# An antibody Fv against a Fusarium Nudix hydrolase domain

## The covered surface

The binder covered a patch of β-strands bordered by loops and a little helix, where aromatic and aliphatic side chains lay among charged ones. This surface belongs to a Nudix hydrolase domain-containing protein from the Fusarium incarnatum-equiseti species complex. The structures and binding effects described here were predicted by computation, and none is an experimental result.

Target sequence: MILSTTLFTTVSTLMILQVLSGLRKRRVLKRYRSSHSSSAMNFLQMSNTVALDYARNILFKKVDKITVGAAILHKSKRSILMLKRAAHETYYPNVFELPGGKIDGAEKIHDAIVREVKEETGLTVTKVIASSEPFTYFTEKTVDEKIILRTTLQLSYVVEVKEDGDGFVVDLEEHSEGRWVEADEADGVVMAGEMKNLVLQALQME

Starting heavy and light variable domains: VH: QVQLQESGPGLVKPSETLSLTCTVSGYSISSPVLWNWIRQPFGKGLEWMGYIEPLGLTNFNPSLKNRVTISRDTSKNQFSLKLSSVTAADTAVYYCARFDSFSQLQYWGQGTTVTVSS VL: DIQMTQSPSSLSASVGDRVTITCRASQDIDGSLNWYQQKPGKAPKLLIYYASDLQSGVPSRFSGSGSGTDYTFTISSLQPEDIATYFCQQFYIIPLTFGGGTKLEIK

Co-folded model of the target and the binder:
Amino acid sequence: MILSTTLFTTVSTLMILQVLSGLRKRRVLKRYRSSHSSSAMNFLQMSNTVALDYARNILFKKVDKITVGAAILHKSKRSILMLKRAAHETYYPNVFELPGGKIDGAEKIHDAIVREVKEETGLTVTKVIASSEPFTYFTEKTVDEKIILRTTLQLSYVVEVKEDGDGFVVDLEEHSEGRWVEADEADGVVMAGEMKNLVLQALQME
Amino acid sequence: QVQLQESGPGLVKPSETLSLTCTVSGYSISSPVLWNWIRQPFGKGLEWMGYIEPLGLTNFNPSLKNRVTISRDTSKNQFSLKLSSVTAADTAVYYCARFDSFSQLQYWGQGTTVTVSS
Amino acid sequence: DIQMTQSPSSLSASVGDRVTITCRASQDIDGSLNWYQQKPGKAPKLLIYYASDLQSGVPSRFSGSGSGTDYTFTISSLQPEDIATYFCQQFYIIPLTFGGGTKLEIK
């Protein structure tokens, strides 16, 4: 009921916005936003194209690109799996981050999370259990020696995996190692503040 | 509440290096926003000097001919500007500013005047 | 670099007048344009972002429009507190660039 109602309302709002203009469209958007959550959970069943339209028309944001991140909870201890960036990385080599990446082709956001976790760690996602508030940041795209400023929407999720133990397999193309990070270790890891907040919140959920 | 405050010498001799620091309170410098330096010569327009992004990468205005460096000190929640080989043309009000990704929220320091004079 | 040509450079109008300021980019900037108000001795204040979106707390007499290379800023009924210099600024391509400004005075 609640999930179906939310999805139906979102699609109906997008359809209405296509026929409205000017001040009427702005009033509908303002009313809709005040009554709806900005939760990243709303994105899970969306393709990249639908998610971009939702971000622009429902969240009132310019978004050029979407990326996902996955906080993988260890089943038996209070820790999150983080991956160390490879030494050959141009930006922040040897720094730990969450598994994640871009949305491929026509896949849904949920499927992108499952795929990225499998590719980067060998682990099998069974459930998405929580999300952080979506946030945006600038990214740079170089075209013909000019830097175009792009806006990226980060969607981050707490996930459970099928596997019970400490085992994982790091894809060595992008990362050099993985580590289960506990809460008292998280303050010593360099990461963006919003990502650190997600990690700390996930470690308190159990 | 987010606040930005510029500090540094108000007088710099020609050919020396101008050095300013922006102290940020109420928000982490490591957050995914752009940390900018912008200047304004008296009675003139605004000139973007450059920014440092959350992971430490920088972009500078090429009009400044590689005289500009922006750095950060995350332990003090500060970011800094160095402008080398200054001349009278570098006399301006200098602002530090946070630009959020959607350009919907912006926070500016109050500005600090730097005069380049013998 | 994207040059932002702003006109007029100065403008004198009466309270209640409609004021229009224009900004032209040297290339298409896809609506990636801000409008700022700056009062003497103060930092610029963002009024309008993405060409037409009003910043929270900004009076509805301020508006923006345009696309591609041509952008317009309008004050529908000038108030005494609107005395300021107004700037446009593009954020499509680095370096970020500002218009030369329009100094607005009351007759």
């Amino acid at each position: 009921m609640i999930l179906s109602t939310t999805l139906f309302t979102t699609v109906s709002t997008l359809m209405i916005l296509q026929v409205l203009s000017g001040l009427r469209k702005r009033r509908v958007l303002k009313r809709y936003r005040s009554s709806h959550s900005s939760s990243a959970m709303n994105f899970l069943q969306m393709s990249n194209t639908v998610a971009l339209d939702y971000a622009r028309n429902i969240l009132f944001k310019k978004v050029d690109k979407i990326t996902v991140g996955a906080a993988i909870l260890h089943k038996s201890k209070r820790s999150i799996l983080m991956l160390k960036r490879a030494a050959h990385e141009t930006y922040y080599p040897n720094v730990f981050e969450l598994p994640g990446g871009k949305i491929d082709g026509a896949e849904k956001i949920h499927d992108a999370i499952v795929r990225e976790v499998k590719e980067e760690t060998g682990l099998t996602v069974t459930k998405v259990i929580a999300s952080s508030e979506p946030f945006t940041y600038f990214t740079e795209k170089t075209v013909d020696e000019k830097i175009i400023l792009r806006t990226t929407l980060q969607l981050s999720y707490v996930v459970e995996v099928k596997e019970d133990g400490d085992g994982f397999v790091v894809d060595l193309e992008e990362h050099s190692e993985g580590r289960w990070v506990e809460a008292d270790e998280a303050d010593g890891v360099v990461m963006a503040g919003e990502m650190k907040n997600l990690v700390l919140q996930a470690l308190q959920m159990e | 509440q987010v606040q930005l405050q510029e500090s540094g010498p108000g007088l710099v001799k020609p050919s020396e290096t101008l050095s300013l620091t922006c102290t940020v309170s109420g928000y982490s410098i490591s957050s995914p926003v752009l940390w900018n330096w912008i200047r304004q010569p008296f009675g003139k327009g605004l000139e973007w000097m450059g920014y440092i992004e959350p992971l430490g990468l920088t972009n500078f205005n090429p009009s400044l001919k590689n005289r500009v460096t922006i750095s950060r000190d995350t332990s003090k929640n500060q970011f800094s500007l160095k402008l080398s080989s200054v001349t009278a043309a570098d006399t301006a009000v200098y602002y530090c500013a946070r630009f959020d990704s959607f350009s919907q929220l912006q926070y500016w320091g109050q500005g600090t005047t730097v005069t380049v004079s013998s | 670099d994207i040059q932002m040509t702003q006109s007029p450079s100065s403008l004198s109008a009466s309270v209640g007048d409609r004021v229009t300021i224009t900004c032209r980019a040297s290339q298409d900037i896809d609506g990636s344009l801000n409008w700022y108000q700056q009062k003497p001795g103060k930092a610029p204040k963002l009024l309008i972002y993405y060409a037409s979106d009003l910043q929270s707390g900004v009076p509805s007499r301020f508006s923006g429009s345009g696309s591609g290379t041509d952008y317009t800023f309008t004050i529908s009924s000038l108030q005494p507190e609107d005395i300021a210099t107004y700037f446009c600024q593009q954020f499509y391509i680095i370096p970020l660039t500002f218009g030369g400004g329009t100094k607005l005075e009351i007759k």

Numbering runs sequentially along each chain, without an antibody numbering scheme, and binder residues are labelled heavy or light. At the start, CDR-H2 faced target Tyr91, Tyr92 and Glu140, while CDR-H1 and CDR-H3 lay over target Phe135 to Phe138. CDR-L3 ran beside target Ile147 to Leu149, and CDR-L2 met the region around target Lys62. Each trial was made from, and compared with, the best design so far, called the template.

## CDR-H2 and target Glu140

Trial 1 made the edit heavy Tyr51Ala in CDR-H2, which was expected to reduce affinity. The tyrosine had hydrogen-bonded to target Glu140, something alanine's methyl group cannot do. No reliable binding pose emerged for the variant, so blaming the missing bond is only an inference. The template kept its tyrosine.

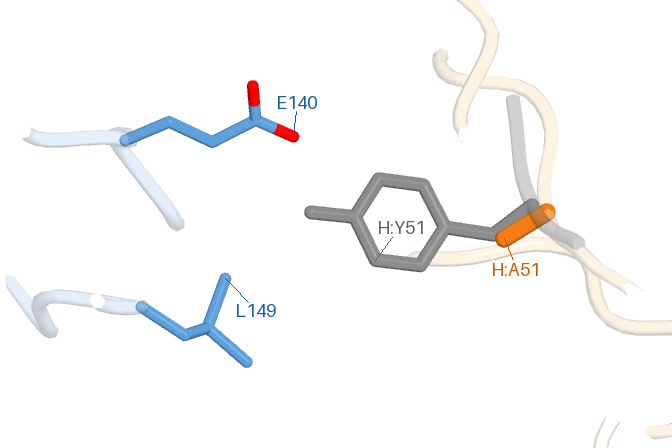
Heavy Tyr51Ala is shown with the old side chain in gray, the new one in orange, and target Glu140 and Leu149 in blue. Dashes in these pictures mark polar contacts in a single prediction; a bond that most other predictions lack is treated as absent in the text.

In trial 2, heavy Asn59Arg, also in CDR-H2, gave a better predicted binder. Asparagine had offered target Glu140 a neutral hydrogen bond, whereas arginine packed against it and formed a salt bridge. A long, positive side chain suits a carboxylate, which probably explains the gain. Heavy Arg59 entered the template.

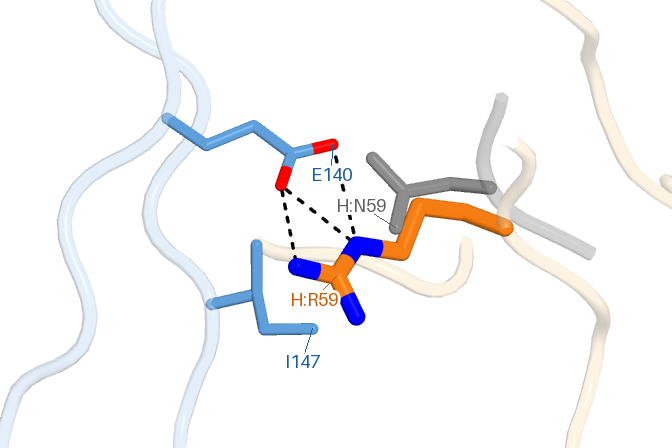
Heavy Asn59Arg is shown with target Glu140 and Ile147.

Heavy Tyr51Val, in trial 3, was computed to be strongly unfavorable and was dropped. Valine is short and branched, with no means of replacing the hydrogen bond to target Glu140. The pose was again uncertain, leaving the size of the loss unexplained.

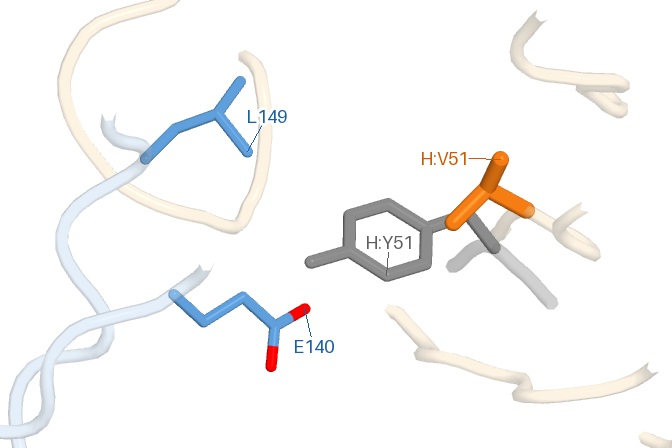
Heavy Tyr51Val is shown with target Glu140 and Leu149.

## CDR-L3 and the neighboring strand

Trial 4 introduced light Tyr92Lys in CDR-L3, and predicted affinity was essentially unchanged. Like tyrosine, lysine packed on target Ile148 and made a backbone-to-backbone hydrogen bond with target Leu149. Elsewhere, light Ile93 lost its packing on target Ile148, and light Asp30 no longer sat near the like charge of target Asp64. The template stayed as it was.

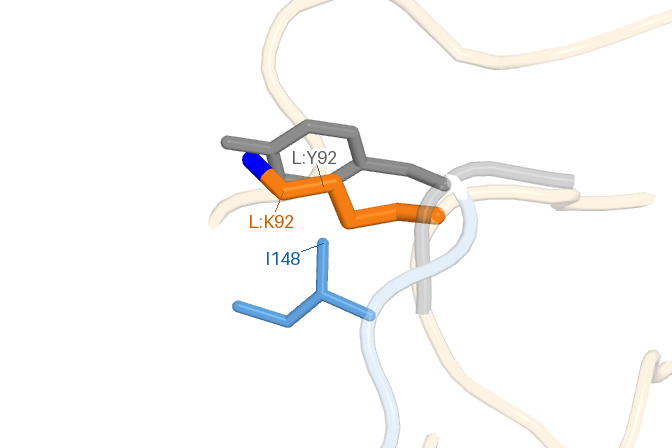
Light Tyr92Lys is shown with target Ile148.

Light Tyr92Phe, the edit in trial 5, was computed to be neutral and was not kept. Removing the hydroxyl preserved both the packing and the backbone bond. The position seemed to need its main chain and some hydrocarbon to lay against target Ile148, which all three residues supplied.

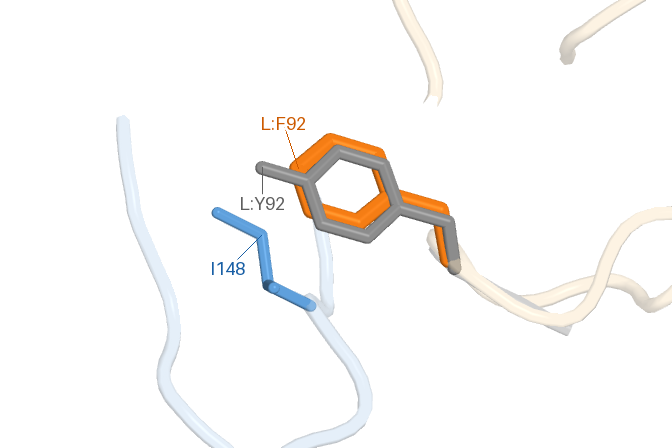
Light Tyr92Phe is shown with target Ile148.

## The flanking loops

Trial 6 combined heavy Pro32Met in CDR-H1 with heavy Leu57Arg in CDR-H2, and the pair was expected to enhance affinity. In this template, the proline only grazed target Tyr92. Methionine packed on target Tyr137, Ala192 and Glu194, and its backbone hydrogen-bonded to that glutamate. Unlike proline, methionine has a backbone NH and a long, flexible side chain.

Heavy Arg57 retained the leucine's packing on target Tyr91 and added a salt bridge to target Glu140. New hydrogen bonds also linked heavy Ser101 to the backbone of target Tyr137, and the backbone of heavy Phe102 to target Thr136, although heavy Glu53 came near the like-charged target Glu140. Both edits were carried forward, and neither can be credited alone.

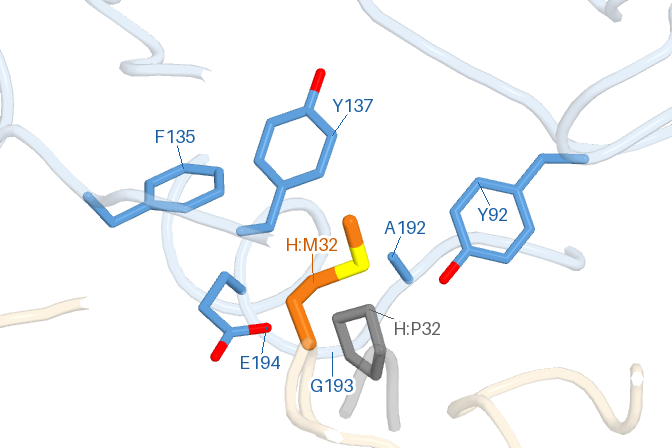
Heavy Pro32Met is shown with target Tyr92, Phe135, Tyr137, Ala192, Gly193 and Glu194.

With light Tyr50Asp in CDR-L2, trial 7 produced neither a better nor a poorer predicted binder. Tyrosine had packed on target Lys62; aspartate did so too and hydrogen-bonded to its backbone. No salt bridge formed, and the new bond may merely have offset the loss of the ring. Tyrosine remained.

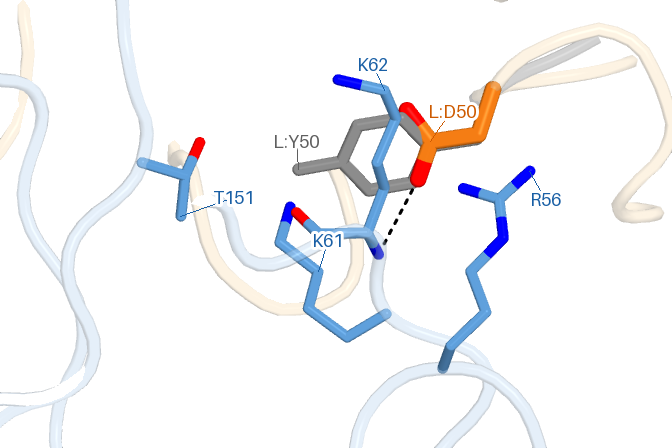
Light Tyr50Asp is shown with target Arg56, Lys61, Lys62 and Thr151.

Trial 8 applied light Tyr92Phe to the newer template, with no expected effect on affinity. The packing on target Ile148 and backbone bond to target Leu149 persisted, again suggesting a dispensable hydroxyl. The edit was set aside.

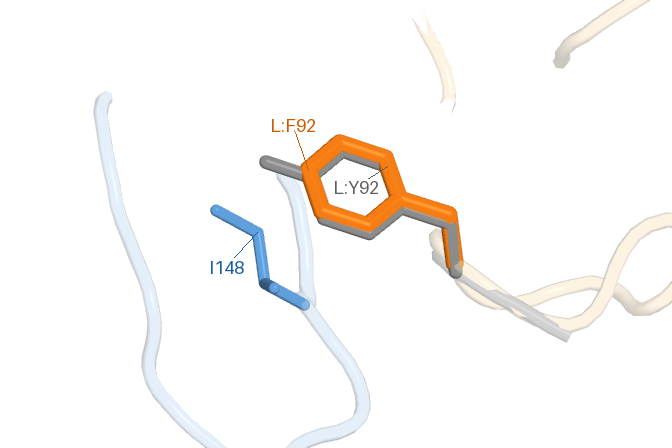
Light Tyr92Phe is shown with target Ile148.

Heavy Pro54Ala in CDR-H2 left predicted affinity about the same in trial 9. Proline had only brushed target Tyr92, and alanine made no consistent contact, so there was apparently little to lose. Heavy Glu53 ceased to crowd target Glu140, without evident benefit. The template retained proline.

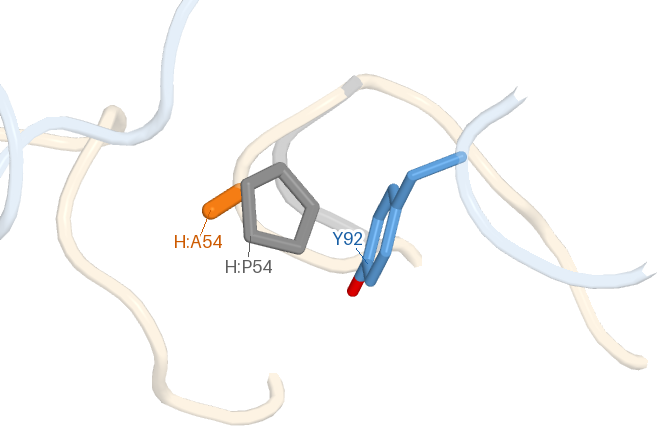
Heavy Pro54Ala is shown with target Tyr92.

## The central strands and the Lys62 loop

Trial 10, heavy Tyr51Leu, yielded a poorer predicted binder and was discarded. In this template, tyrosine both hydrogen-bonded to target Glu140 and packed on target Leu149, but leucine held no lasting contact. Heavy Arg59 also lost its packing on target Glu140, and heavy Phe102 its backbone bond to target Thr136. Hydrophobic bulk was apparently no substitute for a long ring tipped with a hydroxyl.

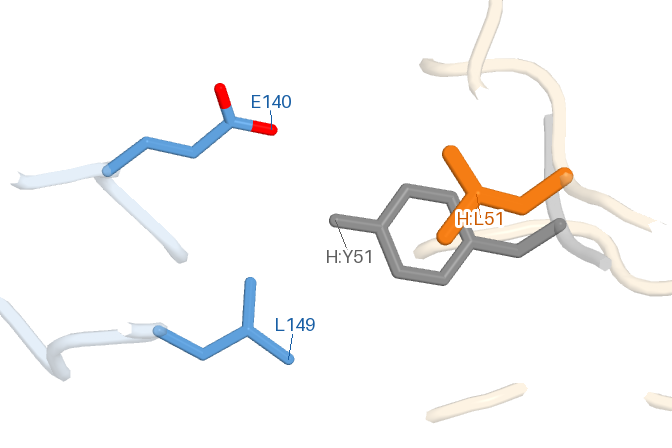
Heavy Tyr51Leu is shown with target Glu140 and Leu149.

In trial 11, light Asp30Leu in CDR-L1 was computed to be unfavorable. Aspartate had lain near target Asp64, so removing its charge might have relieved repulsion. Leucine, however, found no stable partner, while heavy Met32 gained packing on target Phe135. These contacts do not explain the loss. Aspartate stayed in the template.

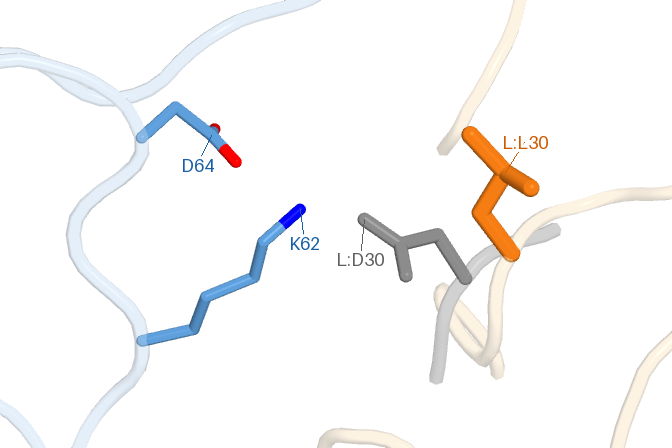
Light Asp30Leu is shown with target Lys62 and Asp64.

Trial 12 paired heavy Leu34Thr in CDR-H1 with heavy Arg59Asn, which together were expected to reduce affinity greatly. Leucine had packed on target Phe138 and Leu149, but the smaller, more polar threonine reached only Phe138. Asparagine exchanged the arginine's salt bridge to target Glu140, and its packing on target Glu140 and Ile147, for a hydrogen bond to the glutamate.

CDR-H3 gained packing on target Val63 and Thr151 but lost the hydrogen bonds acquired in trial 6. Trial 2 suggests that giving up arginine contributed to the decline, while the threonine's share is unknown. Neither edit was kept.

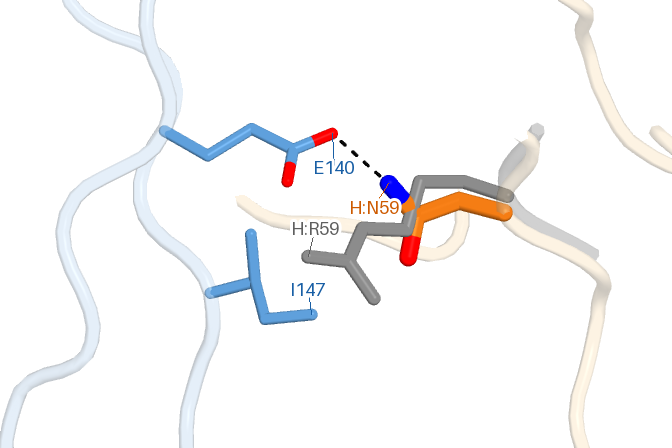
Heavy Arg59Asn is shown with target Glu140 and Ile147.

Heavy Phe102Glu in CDR-H3 was computed to be favorable in trial 13. Phenylalanine had packed on target Lys61 and bonded through its backbone to target Thr136, whereas glutamate made only glancing contact with that threonine. Its own contacts therefore do not account for the gain.

Elsewhere, packing appeared between heavy Met32 and target Phe135, heavy Leu55 and target Met191, and heavy Phe99 and target Phe138. Light Asp30 no longer lay close to target Asp64. Against this, heavy Tyr51 lost its packing on target Leu149, and heavy Ser101 its bond to the backbone of target Tyr137. The binder may have settled into a better overall fit. Heavy Glu102 joined the template.

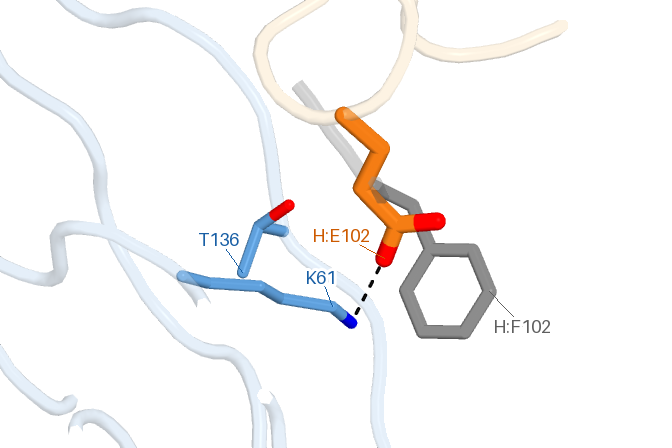
Heavy Phe102Glu is shown with target Lys61 and Thr136.

Trial 14 tested heavy Tyr51Glu, which was expected to reduce affinity. The hydrogen bond to target Glu140 gave way to two neighboring negative charges. Heavy Arg57 also lost its salt bridge to that residue, and heavy Leu55 its packing on target Met191. Repulsion probably added to the cost shared by every replacement here, the loss of the tyrosine's ring and hydroxyl. The edit was rejected.

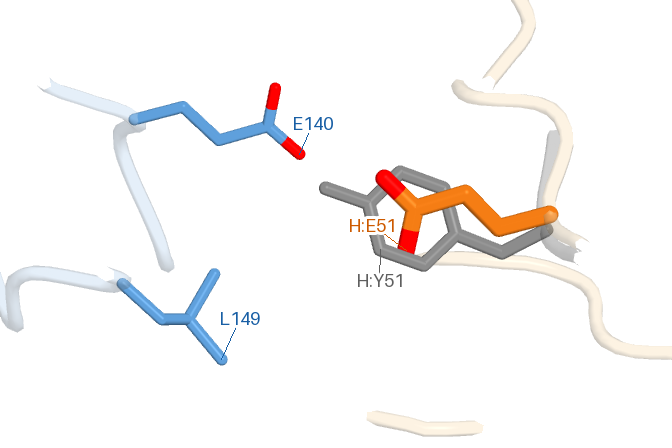
Heavy Tyr51Glu is shown with target Glu140 and Leu149.

## The whole interface

The best design overall came from trial 13 and carried heavy Pro32Met, Leu57Arg, Asn59Arg and Phe102Glu, with the light chain unchanged. It was a far better predicted binder than the start, and its interface was modelled with confidence.

Final sequences: VH: QVQLQESGPGLVKPSETLSLTCTVSGYSISSMVLWNWIRQPFGKGLEWMGYIEPLGRTRFNPSLKNRVTISRDTSKNQFSLKLSSVTAADTAVYYCARFDSESQLQYWGQGTTVTVSS VL: DIQMTQSPSSLSASVGDRVTITCRASQDIDGSLNWYQQKPGKAPKLLIYYASDLQSGVPSRFSGSGSGTDYTFTISSLQPEDIATYFCQQFYIIPLTFGGGTKLEIK

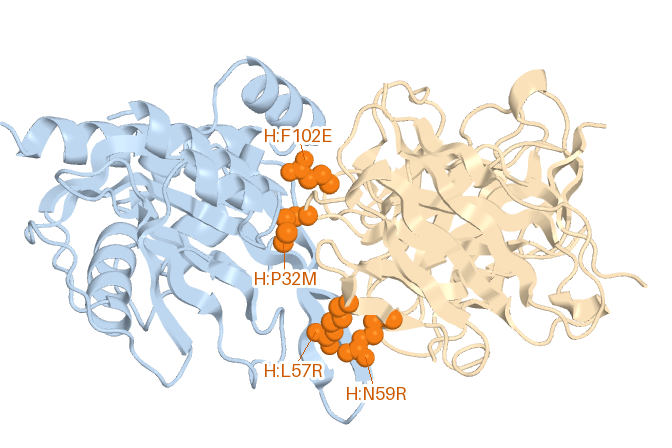
The final complex is shown with the target in pale blue, the binder in pale orange, and side chains that differ from the start as orange spheres.

The predictions favored surrounding target Glu140 with hydrogen-bond donors and positive charge: tyrosine at heavy 51 and arginine at heavy 59. They also favored arginine at heavy 57 together with methionine at heavy 32, which packed on target Phe135, Tyr137, Ala192 and Glu194. Hydrophobic heavy Leu34 and Phe99 covered target Phe138, and glutamate was preferred to phenylalanine at heavy 102, perhaps indirectly.

On the light chain, positions 92 and 94 paired through their backbones with target Leu149 and Ile147. Light 92 tolerated other side chains able to pack on target Ile148, while light 50 and heavy 54 each accepted the replacement tried. Light Asp30 formed a salt bridge with target Lys62 in the final model, a possible reason to keep it acidic. The predictions argued against small, aliphatic or acidic residues at heavy 51, leucine at light 30, and shortening heavy 34 and 59 together.